Biochemist: A phenylalanine sits beside a leucine in a loop of our target, 30S ribosomal protein S24e, and a helical minibinder is modelled against that loop and the neighbouring strands.

The target is: MKIEVKSENYNKFLKRKELRLDIVHPEESTPAMAVVQQYIAKEKSVPVEKTEIIEIISSRGSPTSKCLAFLWDEKIVKDLSKKEEPKEPAQ

The starting binder is: SMDDLGLSPEQRQELEEAADEIADEIRMRYGRVSRRSVEAFVEEDADNLGEYAEAIRDYILDKYVNQ

The predicted pose of the binder on its target:
């Protein structure tokens, strides 16, 4: 998996860096948000708990996905790799 | 409202554009833009939004919820 930063913008109202990325995953399925979160945090040398993945959109017929991610100055978000079992809808 | 912030026309446009982007983010996170989802988002990020929180909330409610 490779990540290419397509745009980078600082949002002064929300105090976060906004990243639009291409994720290149030849011969692999679209990576999970938790995997991308860890990878971006490592790549940008920021805490995982300040790295938020908003969406990952796959392209038809391409091993490339588009990702919107935020690097927060102060807000703490969940580390998706430390996932408790999500609460399923009651049956 | 945004008028209460004493913004220049350029600053107001920037804040309105940011608020429109926030509305799209709310739709992505909560599935829809409603009074409840807007207030939940703003409450969660109130410290981060600072002085802009009420103006953003009111703008989004007026434009996307209270037609």

Structural biologist: All structures and binding effects here are computed predictions, with no laboratory measurement behind them. Each design is made from the best so far, the reference, and replaces it only by improving on it.

Biochemist: Binder R29, in helix 1, forms a salt bridge with target E52, near target R16. Does R to H at position 29 impair binding?

Structural biologist: Yes, predicted binding is impaired, and no reliable pose emerges. Histidine, shorter and mostly neutral, probably cannot keep the bridge.

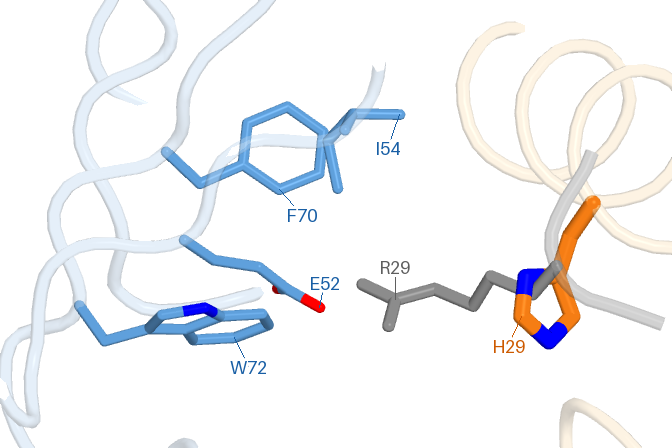
R to H at position 29, with the old side chain gray, the new one orange, and target E52, I54, F70 and W72 blue. The close-ups each come from a single predicted structure, whose polar contacts are dashed; the text follows the consensus of the predictions, so the two can differ.

Biochemist: Binder N48, in helix 2, rests against target L14. Does N to W at position 48 make a better binder?

Structural biologist: No, they're predicted to be on par. Tryptophan reaches target L14, W72 and E74, but the pose shifts and binder E25 loses target R16 and F70, perhaps cancelling the gain.

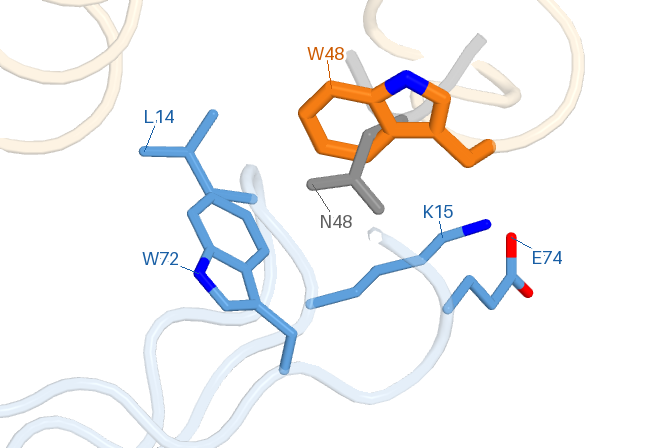
N to W at position 48, beside target L14, W72 and E74.

Biochemist: Binder E21, in helix 1, lies near the like-charged target E18. True or false: E to N at position 21 changes binding very little.

Structural biologist: True, as modelled. Asparagine finds no lasting partner, and salt bridges come and go elsewhere. The repulsion seems to cost little.

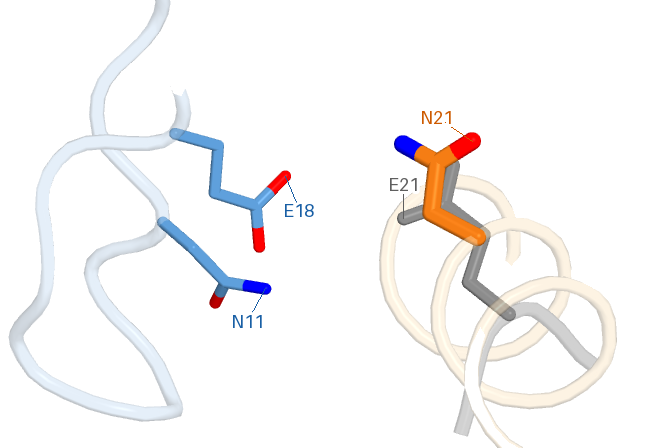
E to N at position 21, with target N11 and E18.

Biochemist: Binder E25, in helix 1, pairs with target R16 and touches F70; binder L49, in helix 2, meets target L14. Does E to D at position 25, with L to F at position 49, impair binding?

Structural biologist: Yes, computed binding suffers, and the pose is uncertain. A shorter acid or a bulkier ring could be responsible.

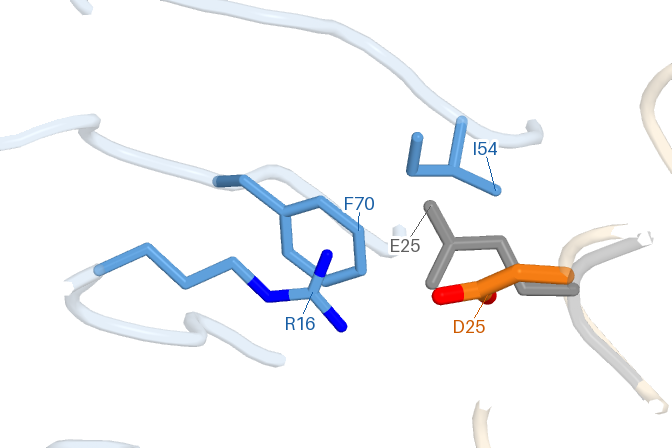
E to D at position 25, overlaid on the earlier pose with target R16, I54 and F70.

Biochemist: Back to binder R29, the partner of target E52. Is R to N at position 29 an improvement?

Structural biologist: No, it's predicted to be a poorer binder, with no dependable placement. A neutral amide presumably cannot replace the charge pair.

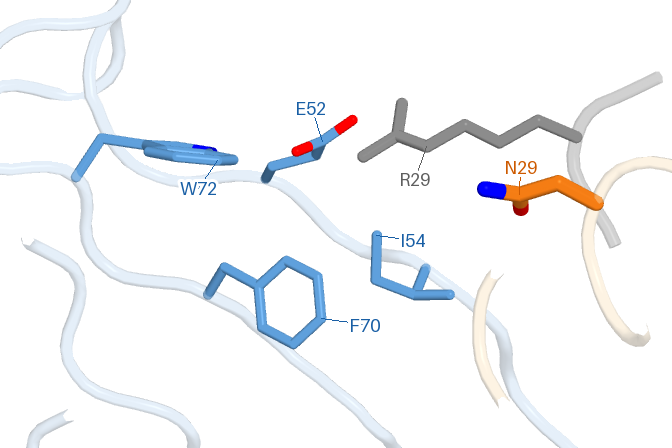
R to N at position 29, with target E52, I54, F70 and W72.

Biochemist: Binder Y52, in helix 3, leans on target F13. True or false: Y to W at position 52 makes little difference.

Structural biologist: False; predicted binding deteriorates. The pose is unresolved, so a poor fit of the larger ring is only a guess.

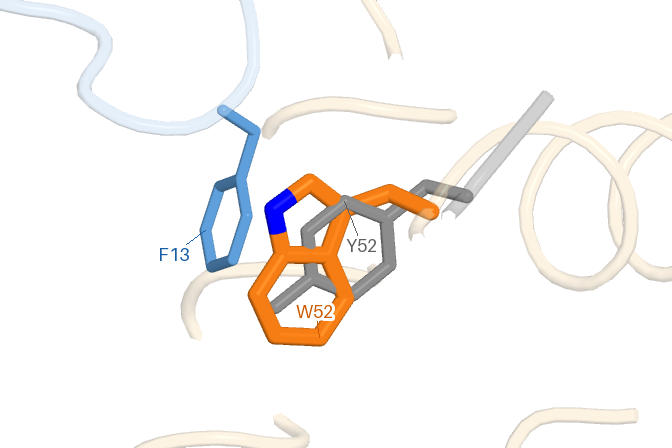
Y to W at position 52, beside target F13.

Biochemist: Binder N48 still touches just target L14. Does N to I at position 48 impair binding?

Structural biologist: No, it greatly improves predicted binding, and this becomes the reference. Isoleucine contacts target L14, K15, W72 and K75. Its compact, branched shape probably suits this patch of nonpolar side chains and lysine stems, without the shift seen with tryptophan.

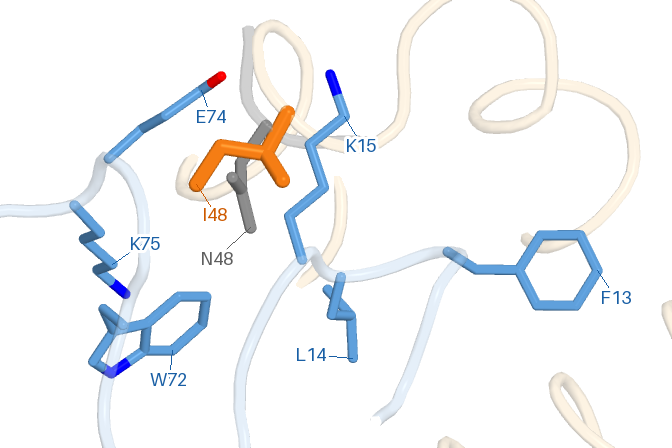
N to I at position 48, among target L14, K15, W72 and K75.

Biochemist: Binder E25 engages target R16 and F70. Does E to W at position 25 give a better binder?

Structural biologist: No, a far poorer one is predicted, without a trustworthy pose. Losing the salt bridge while adding bulk is a plausible cause.

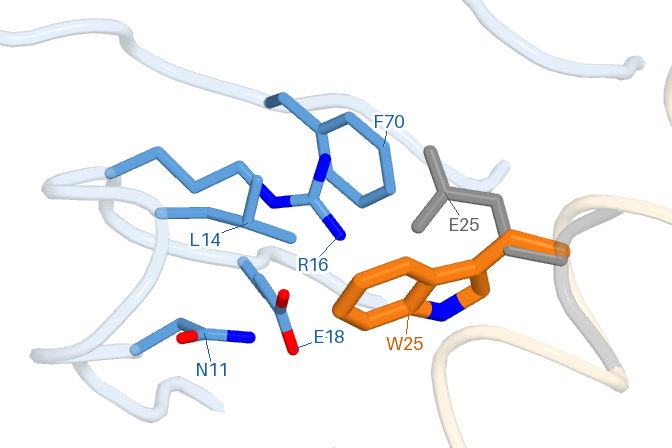
E to W at position 25, overlaid on the earlier pose with target L14, R16 and F70.

Biochemist: Binder R29 pairs with target E52 but sits near the positive target R16. True or false: R to W at position 29 changes little.

Structural biologist: False; modelled binding deteriorates sharply. Tryptophan lies against target I54, which apparently cannot make up for the lost bridge.

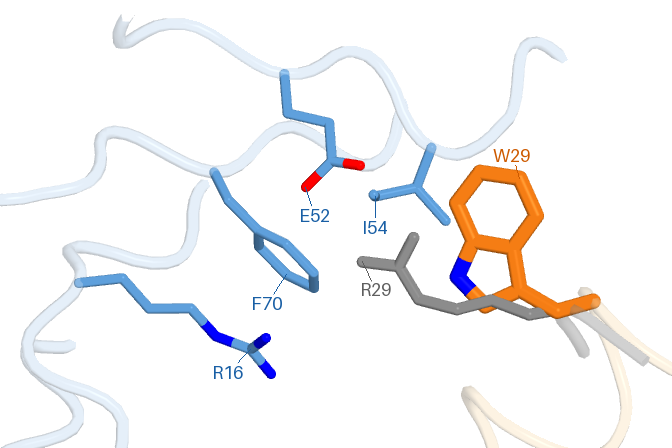
R to W at position 29, with target R16, E52 and I54.

Biochemist: Binder L15, in helix 1, touches target F13. Does L to Q at position 15 impair binding?

Structural biologist: Yes, severely in the prediction, which settles on no clear pose. The target's ring probably needs a nonpolar neighbour here.

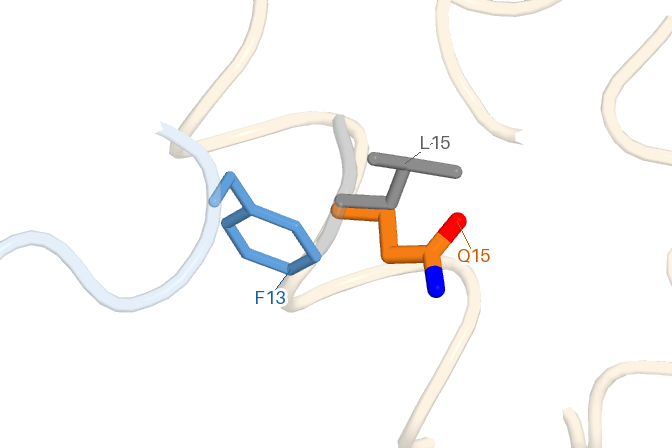
L to Q at position 15, overlaid on the earlier pose with target F13.

Biochemist: Binder M28, in helix 1, lies across target I54, E55 and L68. Is M to R at position 28 better?

Structural biologist: No, it's expected to bind more poorly. Arginine only grazes those residues, and binder R29 loses its bridge to target E52. A charge seems ill suited to this largely nonpolar strand surface.

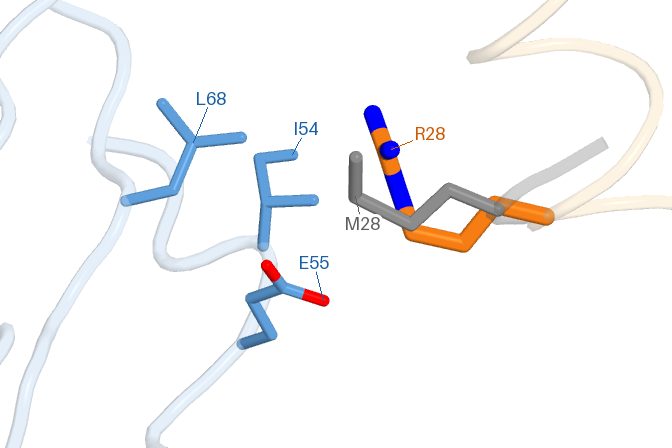
M to R at position 28, over target I54, E55 and L68.

Biochemist: Binder D45, in helix 2, forms a salt bridge with target K75. True or false: D to H at position 45 hardly alters binding.

Structural biologist: False; predicted binding improves, giving a new reference. Histidine hydrogen-bonds to target K75 and nestles against it, L14 and W72, while binder F41 now reaches target L14. The ring likely adds packing while preserving a polar link.

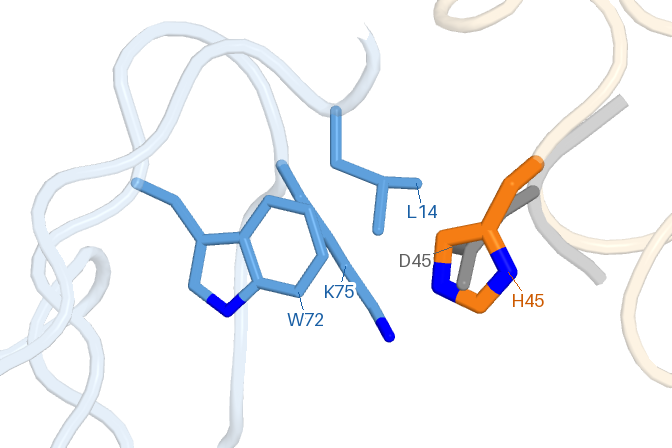
D to H at position 45, beside target L14, W72 and K75.

Biochemist: Given those contacts of binder H45, does H to Y at position 45 impair binding?

Structural biologist: Yes, computed binding is impaired. Tyrosine touches the same three residues but lacks the hydrogen bond to target K75, which suggests that bond matters.

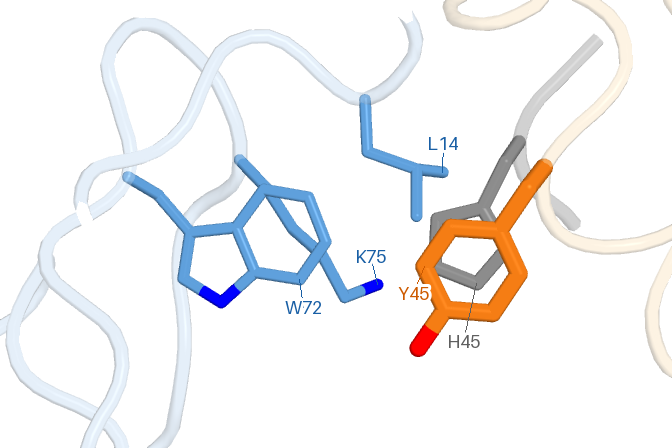
H to Y at position 45, beside target L14, W72 and K75.

Biochemist: Binder F41, in helix 2, contacts target L14. Does F to Q at position 41 make a better binder?

Structural biologist: No, a much poorer one, by prediction. Glutamine makes no consistent contact, probably leaving target L14 less well covered.

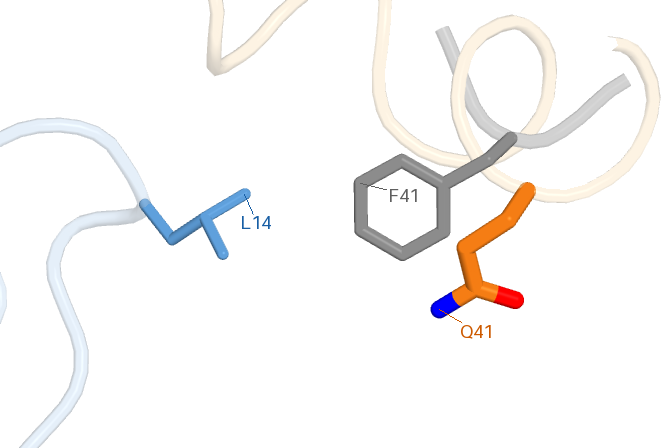
F to Q at position 41, with target L14.

Biochemist: Binder H45 and I48 both touch target L14, W72 and K75. True or false: H to E at position 45, with I to L at position 48, changes little.

Structural biologist: False; predicted binding falls steeply, and placement becomes unreliable. The lost ring, the altered branching or both may be to blame.

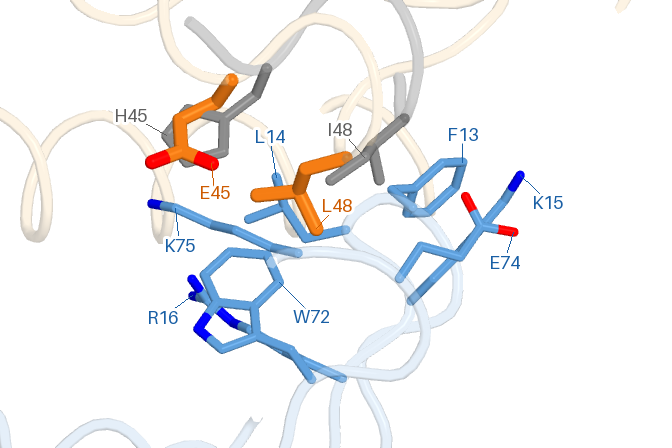
H to E at position 45 and I to L at position 48, overlaid on the earlier pose with target L14, K15, W72 and K75.

Biochemist: Binder A18, in helix 1, meets target F13, and binder R29 bridges to target E52. Does A to N at position 18, with R to D at position 29, impair binding?

Structural biologist: Yes, heavily, as modelled. Asparagine keeps target F13 and hydrogen-bonds to target N11, but aspartate has no stable partner, and binder M28 loses target L68. The missing bridge is a likely contributor, though neither substitution is isolated.

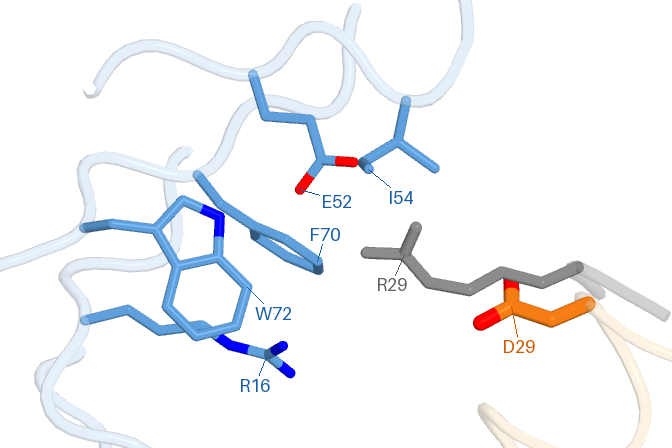
R to D at position 29, with target R16, E52 and I54.

Biochemist: With binder A18 against target F13, is A to R at position 18 better?

Structural biologist: No, it's predicted to be poorer. Arginine still touches target F13, so the contacts don't explain the loss.

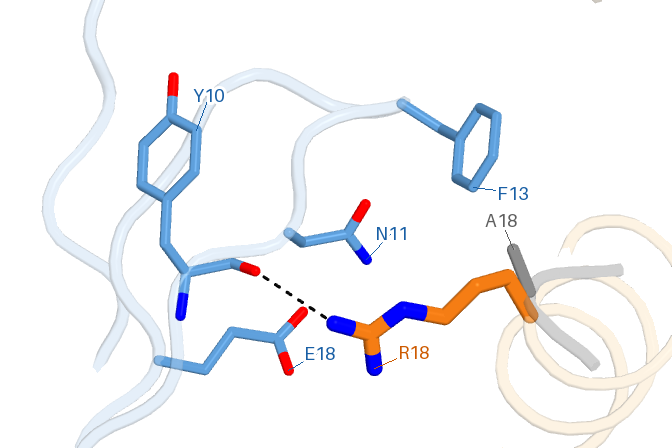
A to R at position 18, with target Y10, N11, F13 and E18.

Biochemist: Binder E21 is near target E18, and binder M28 rests on target I54 and L68. True or false: E to D at position 21, with M to L at position 28, changes little.

Structural biologist: False; computed binding improves, and both substitutions enter the reference. Aspartate has no persistent target contact, while leucine sits on target I54 and E55. Reduced repulsion or a less flexible hydrophobic side chain could help, but the credit can't be divided.

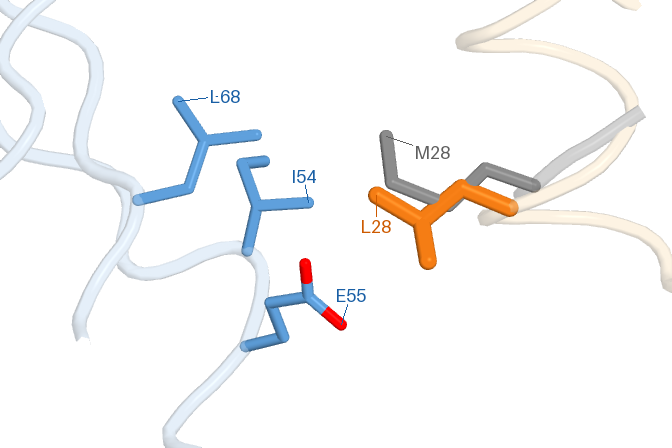
M to L at position 28, over target I54, E55 and L68.

Biochemist: Binder L28 now covers target I54 and E55, beside binder R29's bridge to target E52. Does L to K at position 28, with R to E at position 29, impair binding?

Structural biologist: Yes, predicted binding is far weaker. Lysine lands near the like-charged target R20, glutamate finds no steady partner, and binder E25 loses target F70. Lost packing and lost charge pairing may both contribute.

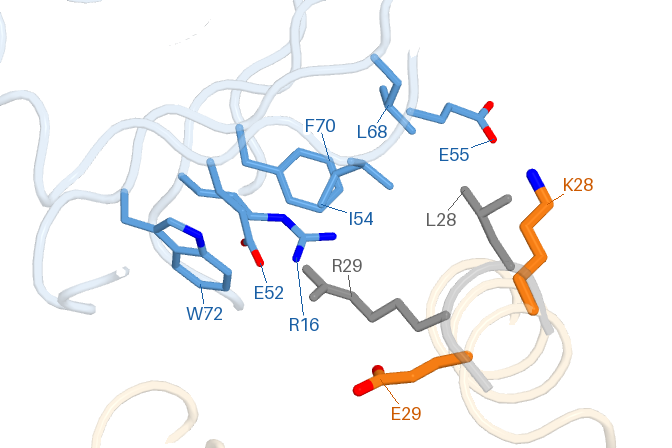
L to K at position 28 and R to E at position 29, with target R16, E52, I54 and E55.

Biochemist: Which design is best overall?

Structural biologist: The one combining N to I at position 48, D to H at position 45, E to D at position 21 and M to L at position 28. It is predicted to bind far better than the start, with a confidently modelled interface.

Its sequence is: SMDDLGLSPEQRQELEEAADDIADEIRLRYGRVSRRSVEAFVEEHADILGEYAEAIRDYILDKYVNQ

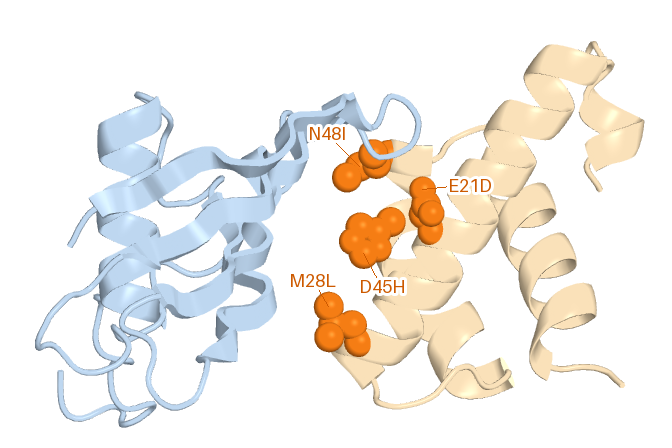
The final complex, with the target pale blue, the binder pale orange and the substituted side chains as orange spheres.

Biochemist: What does this target want from a binder?

Structural biologist: The predictions favor nonpolar cover for its loop: binder L15, A18, L49 and Y52 around target F13, and binder I22, F41, I48 and L49 around target L14. Beside target W72 and K75, they favor compact, branched isoleucine at binder position 48 and histidine, which both packs and hydrogen-bonds, at 45.

Along the strands, they favor glutamate at binder position 25 for target R16, a hydrophobic side chain at 28 for target I54, and arginine at 29 for target E52. Binder E14 and E44 add salt bridges to target K12 and K75, although no design substitutes them.

They disfavor replacing binder R29, putting glutamine at 15 or 41, placing a positive charge at 28, and enlarging 18, 25 or 52. Extra contact alone is no guarantee: tryptophan at 48 touches more of the target than asparagine does, with no predicted gain.